Designing a minibinder against an actinomycete cupin

The target, a cupin domain-containing protein from Actinomycetes: MRFTPGARTNWQSHAKGQVLYVTDGVGLVGTRDGEVVRITTGETVKCPAGEEHWHGATGTTPMAHIAMVVGDESGDGTAWLEPVTDDQYTAALATIGH

The starting binder, 81 residues long: GEFQMSIYLYDRKISVYAFDEDGEEKKRDWNAEELEDFDFSSSSSSSISEELAEFASAFGDYFSYDELKKIIKLAIKLLKE

Structure prediction before any mutation:
Amino acid sequence: MRFTPGARTNWQSHAKGQVLYVTDGVGLVGTRDGEVVRITTGETVKCPAGEEHWHGATGTTPMAHIAMVVGDESGDGTAWLEPVTDDQYTAALATIGH
Amino acid sequence: GEFQMSIYLYDRKISVYAFDEDGEEKKRDWNAEELEDFDFSSSSSSSISEELAEFASAFGDYFSYDELKKIIKLAIKLLKE
Repeated sequence: MRFTPGARTNWQSHAKGQVLYVTDGVGLVGTRDGEVVRITTGETVKCPAGEEHWHGATGTTPMAHIAMVVGDESGDGTAWLEPVTDDQYTAALATIGH
Repeated sequence: GEFQMSIYLYDRKISVYAFDEDGEEKKRDWNAEELEDFDFSSSSSSSISEELAEFASAFGDYFSYDELKKIIKLAIKLLKE
């Protein structure tokens, strides 16, 4: 997955979790409780099973990552939720000093 | 110029999907048993090491063979959870 500056996913969750390995740039992960984590090239980020989150690039840098999702024959247990609003994204950027 | 890679872990299978700059898809599947027995620290040649090296060389501008091995080891660890 590759994100241009300002791009981000919808809110989402994965029944058995998700792991991101960041391959380029700088990004962030946001959660429903307002935590925001800055993620950078070379980092491995674990999104806990069932936790609603989103991820994307910063406003000024691109970001790329490899996604690892655990599933079974019925699928990977991914729930796609609503879009991340501009206000939510802007607040998250401010939290990490962008 | 867009490289993308996703790894899907289903039961006993590790599926790696990669897209080159032209959007051409490359897919490789491994059975988890094949990878669990593979010695990731060895420099010895094997059919698995040749497959990983060939896959990495196709995308060498984006990651190395050593990085691909690290990623596959993480995938196996997640399958055991």

The target site comprises strand residues M1 to F3, V19, Y21, T23, T44, K46 and A64 to V70, and loop residues T4, G71 to E73, G75 and D76. The starting binder has no reliably modelled position on it. All structures and binding outcomes here are computed, and none has been measured. Mutations are always in the binder, and each variant is compared with the working design, the best so far.

Q: Binder Q4 is in the first strand and E81 at the chain's end, neither with dependable contacts. Is the Q4S/E81Q variant predicted to lose affinity?

A: No, predicted affinity is about the same. The binder still has no settled position, and neither mutation is kept.

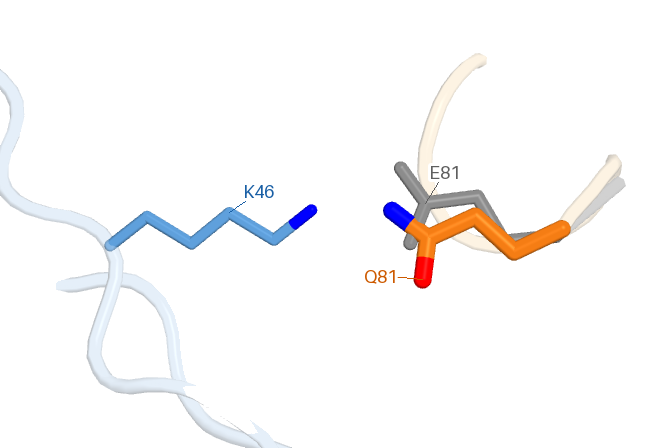
E81Q near target K46, with old side chains gray, new ones orange and target residues blue. Here and below, any dashes link polar atoms that lie close in one sampled model; some don't hold up in repeat predictions, and the text doesn't count them.

Q: Binder Y8, in the first strand, also lacks dependable contacts. Would Y8F loosen the modelled grip?

A: No, the modelled grip tightens, and Y8F is kept. The binder now docks, with F8 against target G71, G75 and D76. Glycines leave backbone exposed for a flat ring to lie on, and removing the hydroxyl may avoid burying an unpartnered polar group.

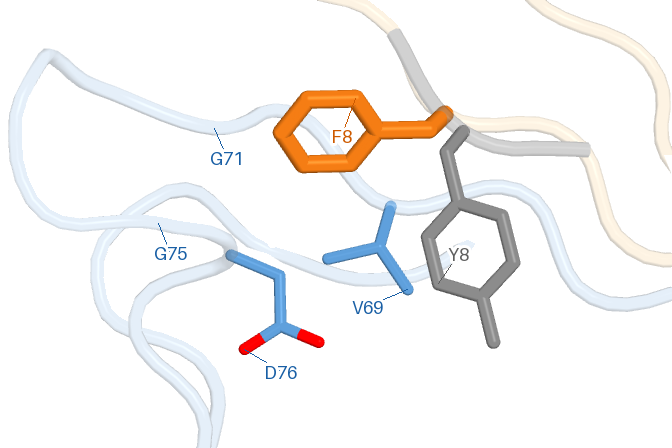
Y8F beside target V69, G71, G75 and D76.

Q: Binder loop residue E2 lies against target R2, and strand residue Y10 against target G71, D72 and E73. Does E2K/Y10A raise predicted binding?

A: It doesn't; it lowers it, and both are dropped. The docking becomes uncertain again. Lysine could repel target R2, and alanine removes a ring covering the loop, so either may be responsible.

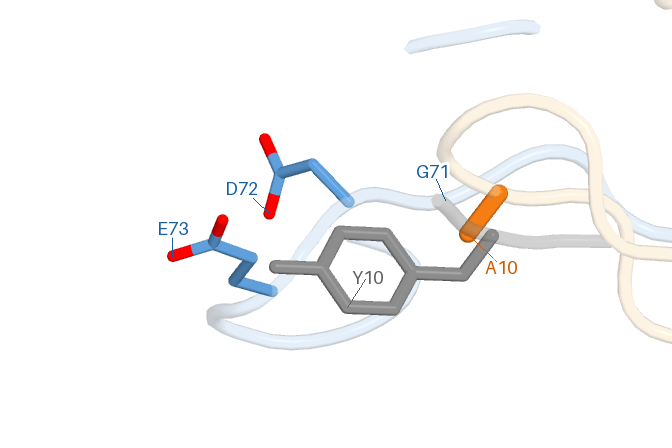
Y10A beside target G71, D72 and E73.

Q: Binder F8 rests on target G71, G75 and D76, while K70, in the third helix, grazes target Y21 and G42. Is F8R/K70S expected to bind less or more avidly?

A: Much less avidly, by prediction, and it is discarded. No reliable binding position remains. Arginine is probably a poor substitute for the ring, even near acidic D76, though K70S may contribute.

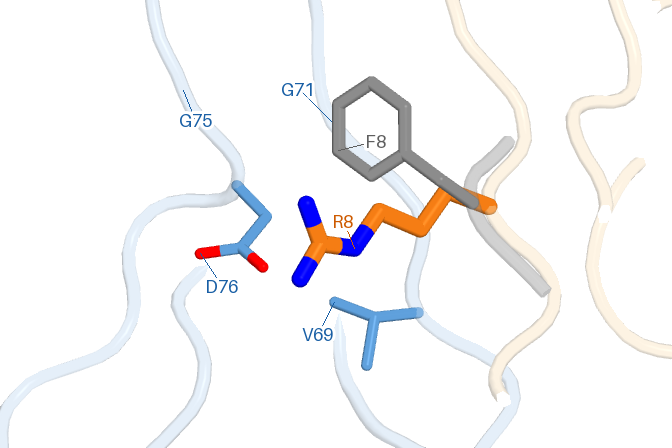
F8R beside target V69, G71, G75 and D76.

Q: In the binder's third helix, I71 touches target Y21, I66 and M68, and L74 touches M68. Good or bad for predicted binding: I71A/L74I?

A: Good, and both carry forward. A71 touches only I66, while I74 reaches Y21, T44 and M68. Binder Q4 also meets target M1, and binder E67 meets target T23. Less bulk at 71 may let the helix settle against the sheet, although the two mutations are not separated.

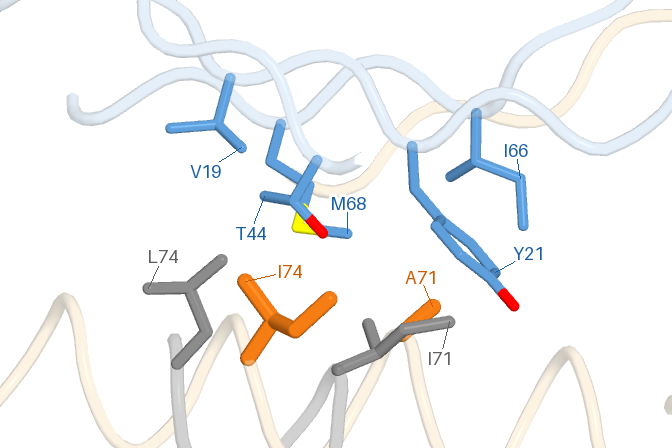
L74I and I71A among target V19, Y21, T44, I66 and M68.

Q: Binder E67, on the same helix, rests against target T23. Does the E67D variant lose computed affinity?

A: No, it gains computed affinity and becomes the working design. D67 retains the charge and the T23 contact, while binder L78 loses touch with target M68. The contacts do not explain the gain.

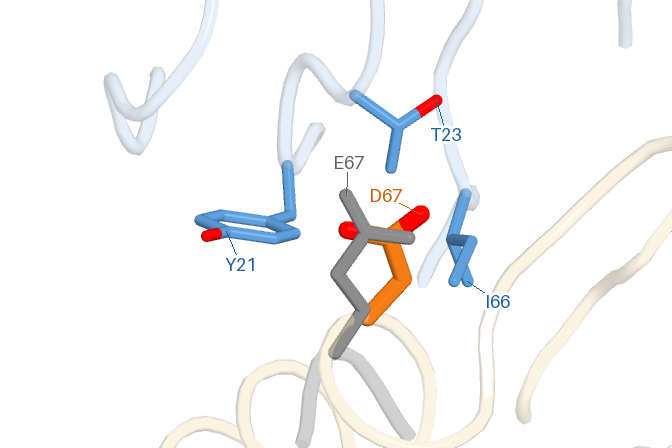
E67D near target Y21, T23 and I66.

Q: Binder loop residue F3 brushes target M1 and R2, while G1 and second-helix A58 have no lasting contacts. Would G1S/F3Y/A58H loosen the predicted grip?

A: No, the predicted grip tightens, and all three stay. Y3 brushes the same residues, and S1 and H58 gain no steady partner, so the cause is unclear.

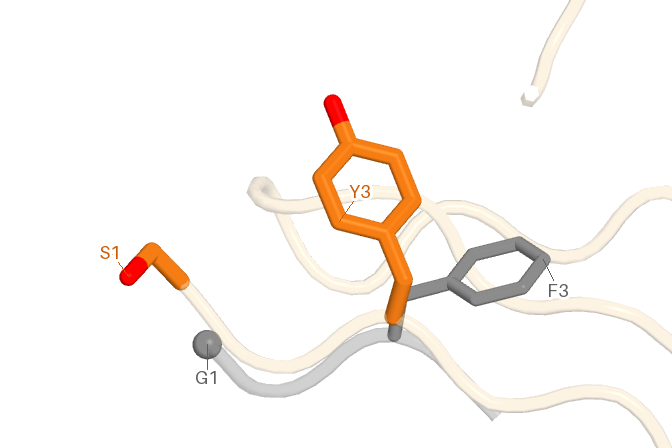
F3Y and G1S, with no target residue close enough to draw.

Q: In the binder's first strand, Q4 touches target M1, S6 grazes A67, and L9 touches V70 while hydrogen-bonding backbone to backbone with V69 and G71. Binder loop residue F63 rests on target I66. Does Q4S/S6N/L9I/F63Y raise modelled binding?

A: It does, and all four are adopted. S4, N6 and I9 keep their predecessors' contacts. Y63 lies against target T23, H65 and I66 and hydrogen-bonds to the backbone of M1 and H65, and binder Y10 gains a bond to target E73's backbone. The added hydroxyl at 63 is a plausible cause, but it is not tested alone.

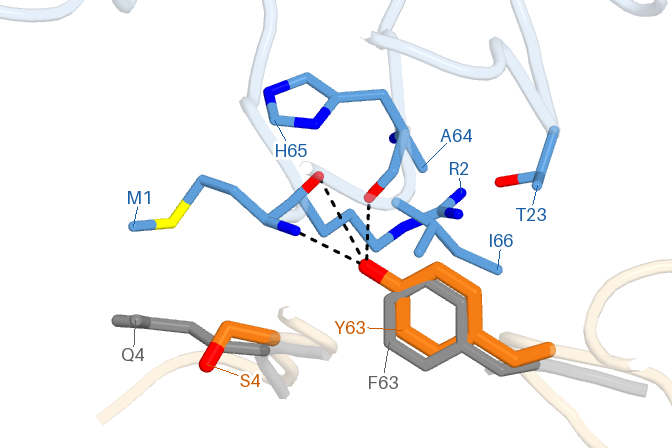
F63Y and Q4S near target M1, R2, T23, A64, H65 and I66.

Q: Binder strand residue M5 touches target I66 and shares a backbone hydrogen bond with A67. Is M5Y predicted to bind less or more avidly?

A: Less avidly in the model, so M5 stays. Y5 instead contacts target A67, V69 and D76, without the backbone bond. The rigid ring appears to disturb the pairing of the two strands.

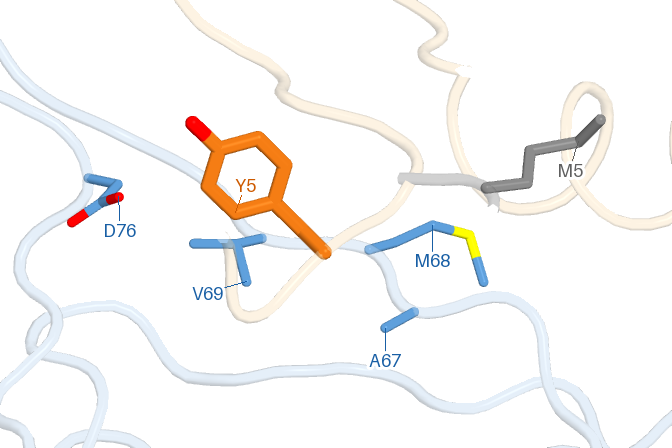
M5Y near target A67, M68, V69 and D76, with the old binder laid onto the new pose.

Q: Binder loop residue Y62 leans on target R2. Good or bad for predicted binding: Y62G?

A: Neither, and the working design stands. G62 scarcely reaches R2, but binder Y3 now packs against it, perhaps compensating for the missing ring.

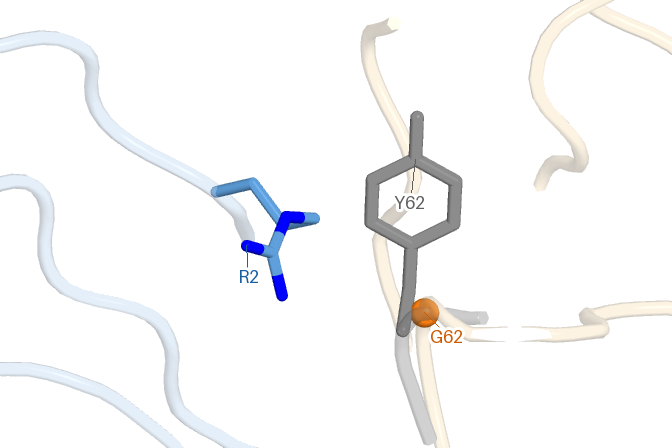
Y62G beside target R2.

Q: Binder A18, in the second strand, has no steady contact, and helix residue K70 lies against target Y21. Is A18G/K70R expected to lose affinity?

A: No, predicted affinity rises, and both are kept. G18 has no steady contact either, and R70 remains on Y21. Arginine's flat, charged end may suit the aromatic ring, though an indirect effect of A18G is possible.

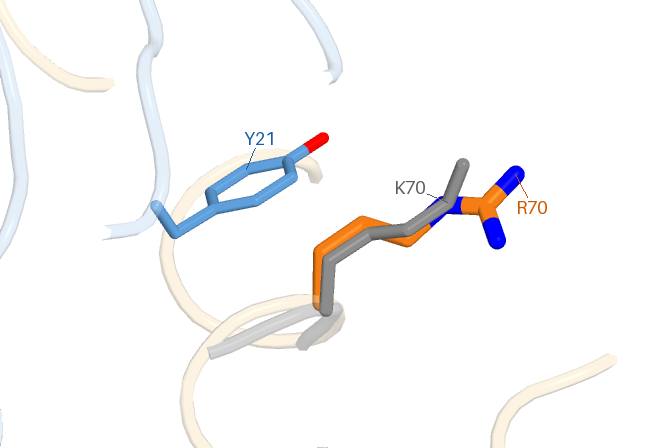
K70R beside target Y21.

Q: Binder Y3 shares a backbone bond with target R2, N6 grazes I66 and A67, and helix residue A75 grazes M68. Binder Y63 bonds to target M1 and H65 and touches T23 and I66. Would Y3L/N6Y/Y63I/A75M loosen the modelled grip?

A: Yes, the modelled grip loosens greatly, and all are rejected. L3 and I63 lose those hydrogen bonds, binder Y10 loses its bond to target E73, and binder L78 leaves target V19. Y6 packs on target A67 and V69 and bonds to D76, and M75 packs on M68, but these gains apparently cannot offset the losses.

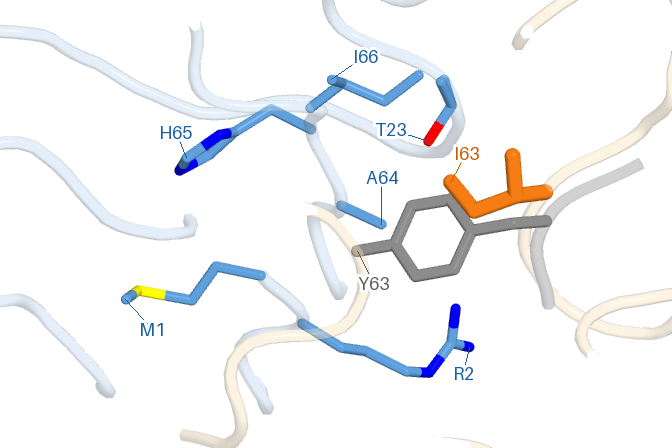
Y63I near target M1, R2, T23, A64, H65 and I66.

Q: Binder Y3 bonds to target R2, and strand residue I7 pairs with A67 and V69 while touching I66 and M68. Binder F8 covers target G71, G75 and D76, and I74 meets Y21, T44 and M68. Does Y3H/I7F/F8L/I74L raise computed binding?

A: It doesn't; it lowers it, and none is kept. H3, F7 and L74 retain the old contacts, but L8 touches only D76, and binder I9 leaves target V70. Losing the flat ring over the glycines is a likely, though unisolated, cause.

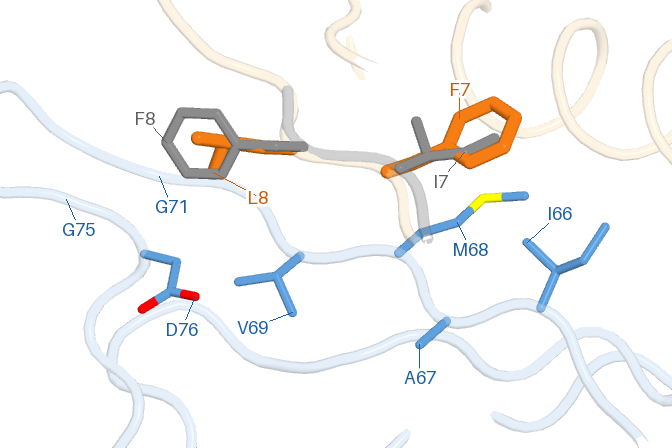
I7F and F8L near target I66, A67, M68, V69, G71, G75 and D76.

Q: Binder E2 lies against target R2, and binder A71 against target I66. Is E2R/A71M predicted to bind less or more avidly?

A: Far less avidly in the model, and it is dropped. The new arginine has no steady partner, possibly repelled by the target's own. M71 reaches target Y21, I66 and M68, and some other contacts form, but binder I74 leaves target Y21 and T44, and binder L78 leaves V19. Methionine may be propping the helix off the sheet.

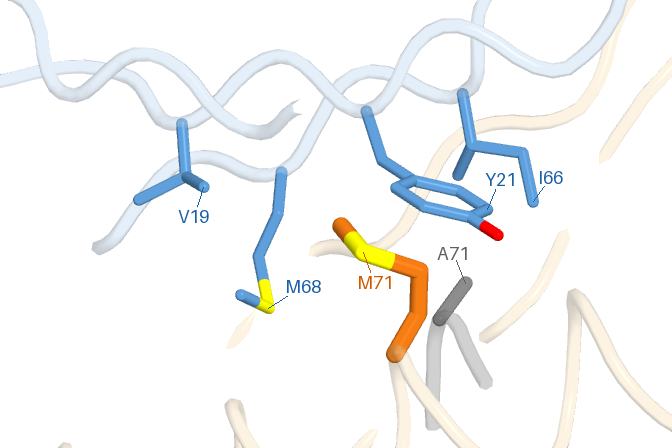
A71M among target V19, Y21, I66 and M68.

Q: Binder M5 touches target I66 and pairs with A67, while N6 grazes both. Good or bad for predicted binding: M5I/N6W?

A: Bad, so neither carries forward. I5 preserves the packing and backbone bond, and W6 rests on target A67. Nothing in these contacts accounts for the decline.

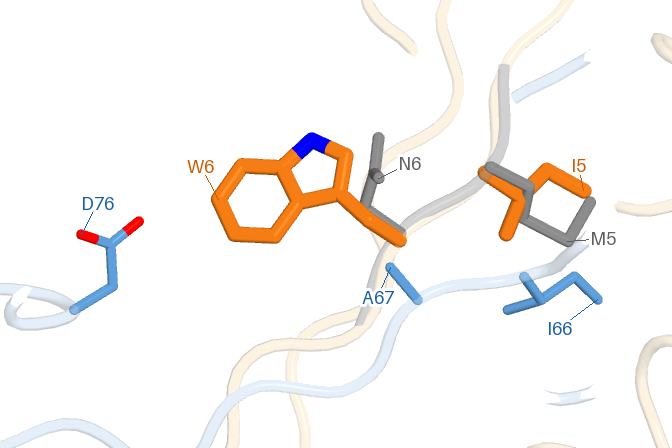
M5I and N6W near target I66, A67 and D76.

Q: Binder Y3 and Y62 engage target R2, Y63 engages M1, T23, H65 and I66, and A71 touches I66. Does Y3Q/Y62Q/Y63D/A71M lose predicted affinity?

A: Yes, much predicted affinity is lost, and the variant is rejected. Q3, Q62 and D63 make no steady contacts. M71 again reaches target Y21, I66 and M68, while binder I74 again leaves Y21. Despite a few new contacts, binder M5 and Y10 lose their bonds to target A67 and E73. Since Y62 alone is dispensable, the other mutations seem likelier causes.

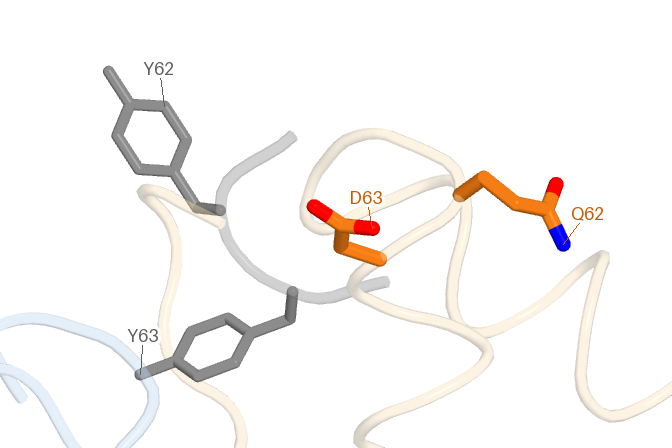
Y63D and Y62Q, with the old binder laid onto the new pose and no target residue close enough to draw.

Q: Binder E2 touches target R2, and binder D67 touches target T23. Would E2D/D67E loosen the computed grip?

A: No, the computed grip stays about the same, and the working design stands. D2 loses steady contact, while E67 still touches T23. Reversing the earlier E67D gain has no clear cost here, so that preference may depend on context.

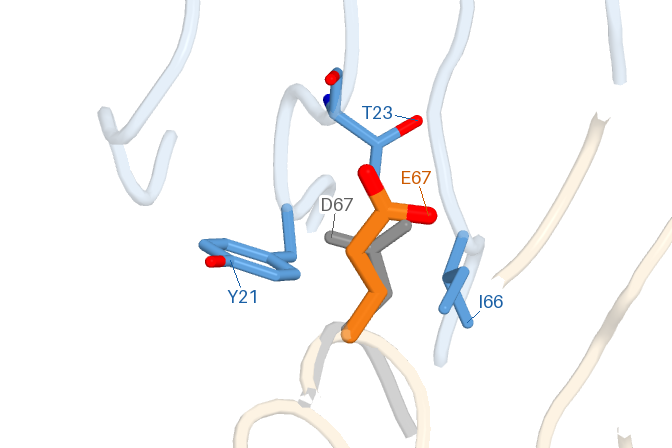
D67E near target Y21, T23 and I66.

The best design overall is the one completed by A18G/K70R. It has a confidently modelled interface and is predicted to bind far better than the start.

Its sequence: SEYSMNIFIYDRKISVYGFDEDGEEKKRDWNAEELEDFDFSSSSSSSISEELAEFASHFGDYYSYDDLKRAIKIAIKLLKE

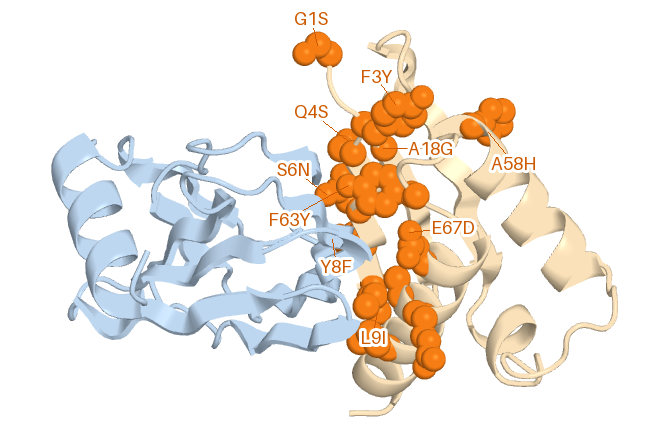
The final complex, with the target pale blue, the binder pale orange and side chains that differ from the start as orange spheres.

The predictions favor a binder strand that pairs, through the backbone of M5, I7 and I9, with target A67, V69 and G71, while their hydrophobic side chains cover I66, M68 and V70. Binder F8 and Y10 lay rings on the target's glycine-rich loop, with phenylalanine at 8 the best supported choice. At binder 63, the favored tyrosine both packs and bonds to the backbone of target M1 and H65.

On the binder helix, the predictions favor an acidic residue at 67 beside target T23, arginine at 70 on Y21, small alanine at 71 over I66, and isoleucine at 74 across Y21, T44 and M68. Binder L78 covers target V19, and binder E81 forms a salt bridge with target K46.

The model disfavors tyrosine at binder 5. With less certainty, because the mutations come in groups, it also argues against positive charge at 2, bulk at 6 or 71, and losing the rings at 8, 10 or 63. Extra contacts do not appear to help when they come at the cost of strand pairing or helix packing.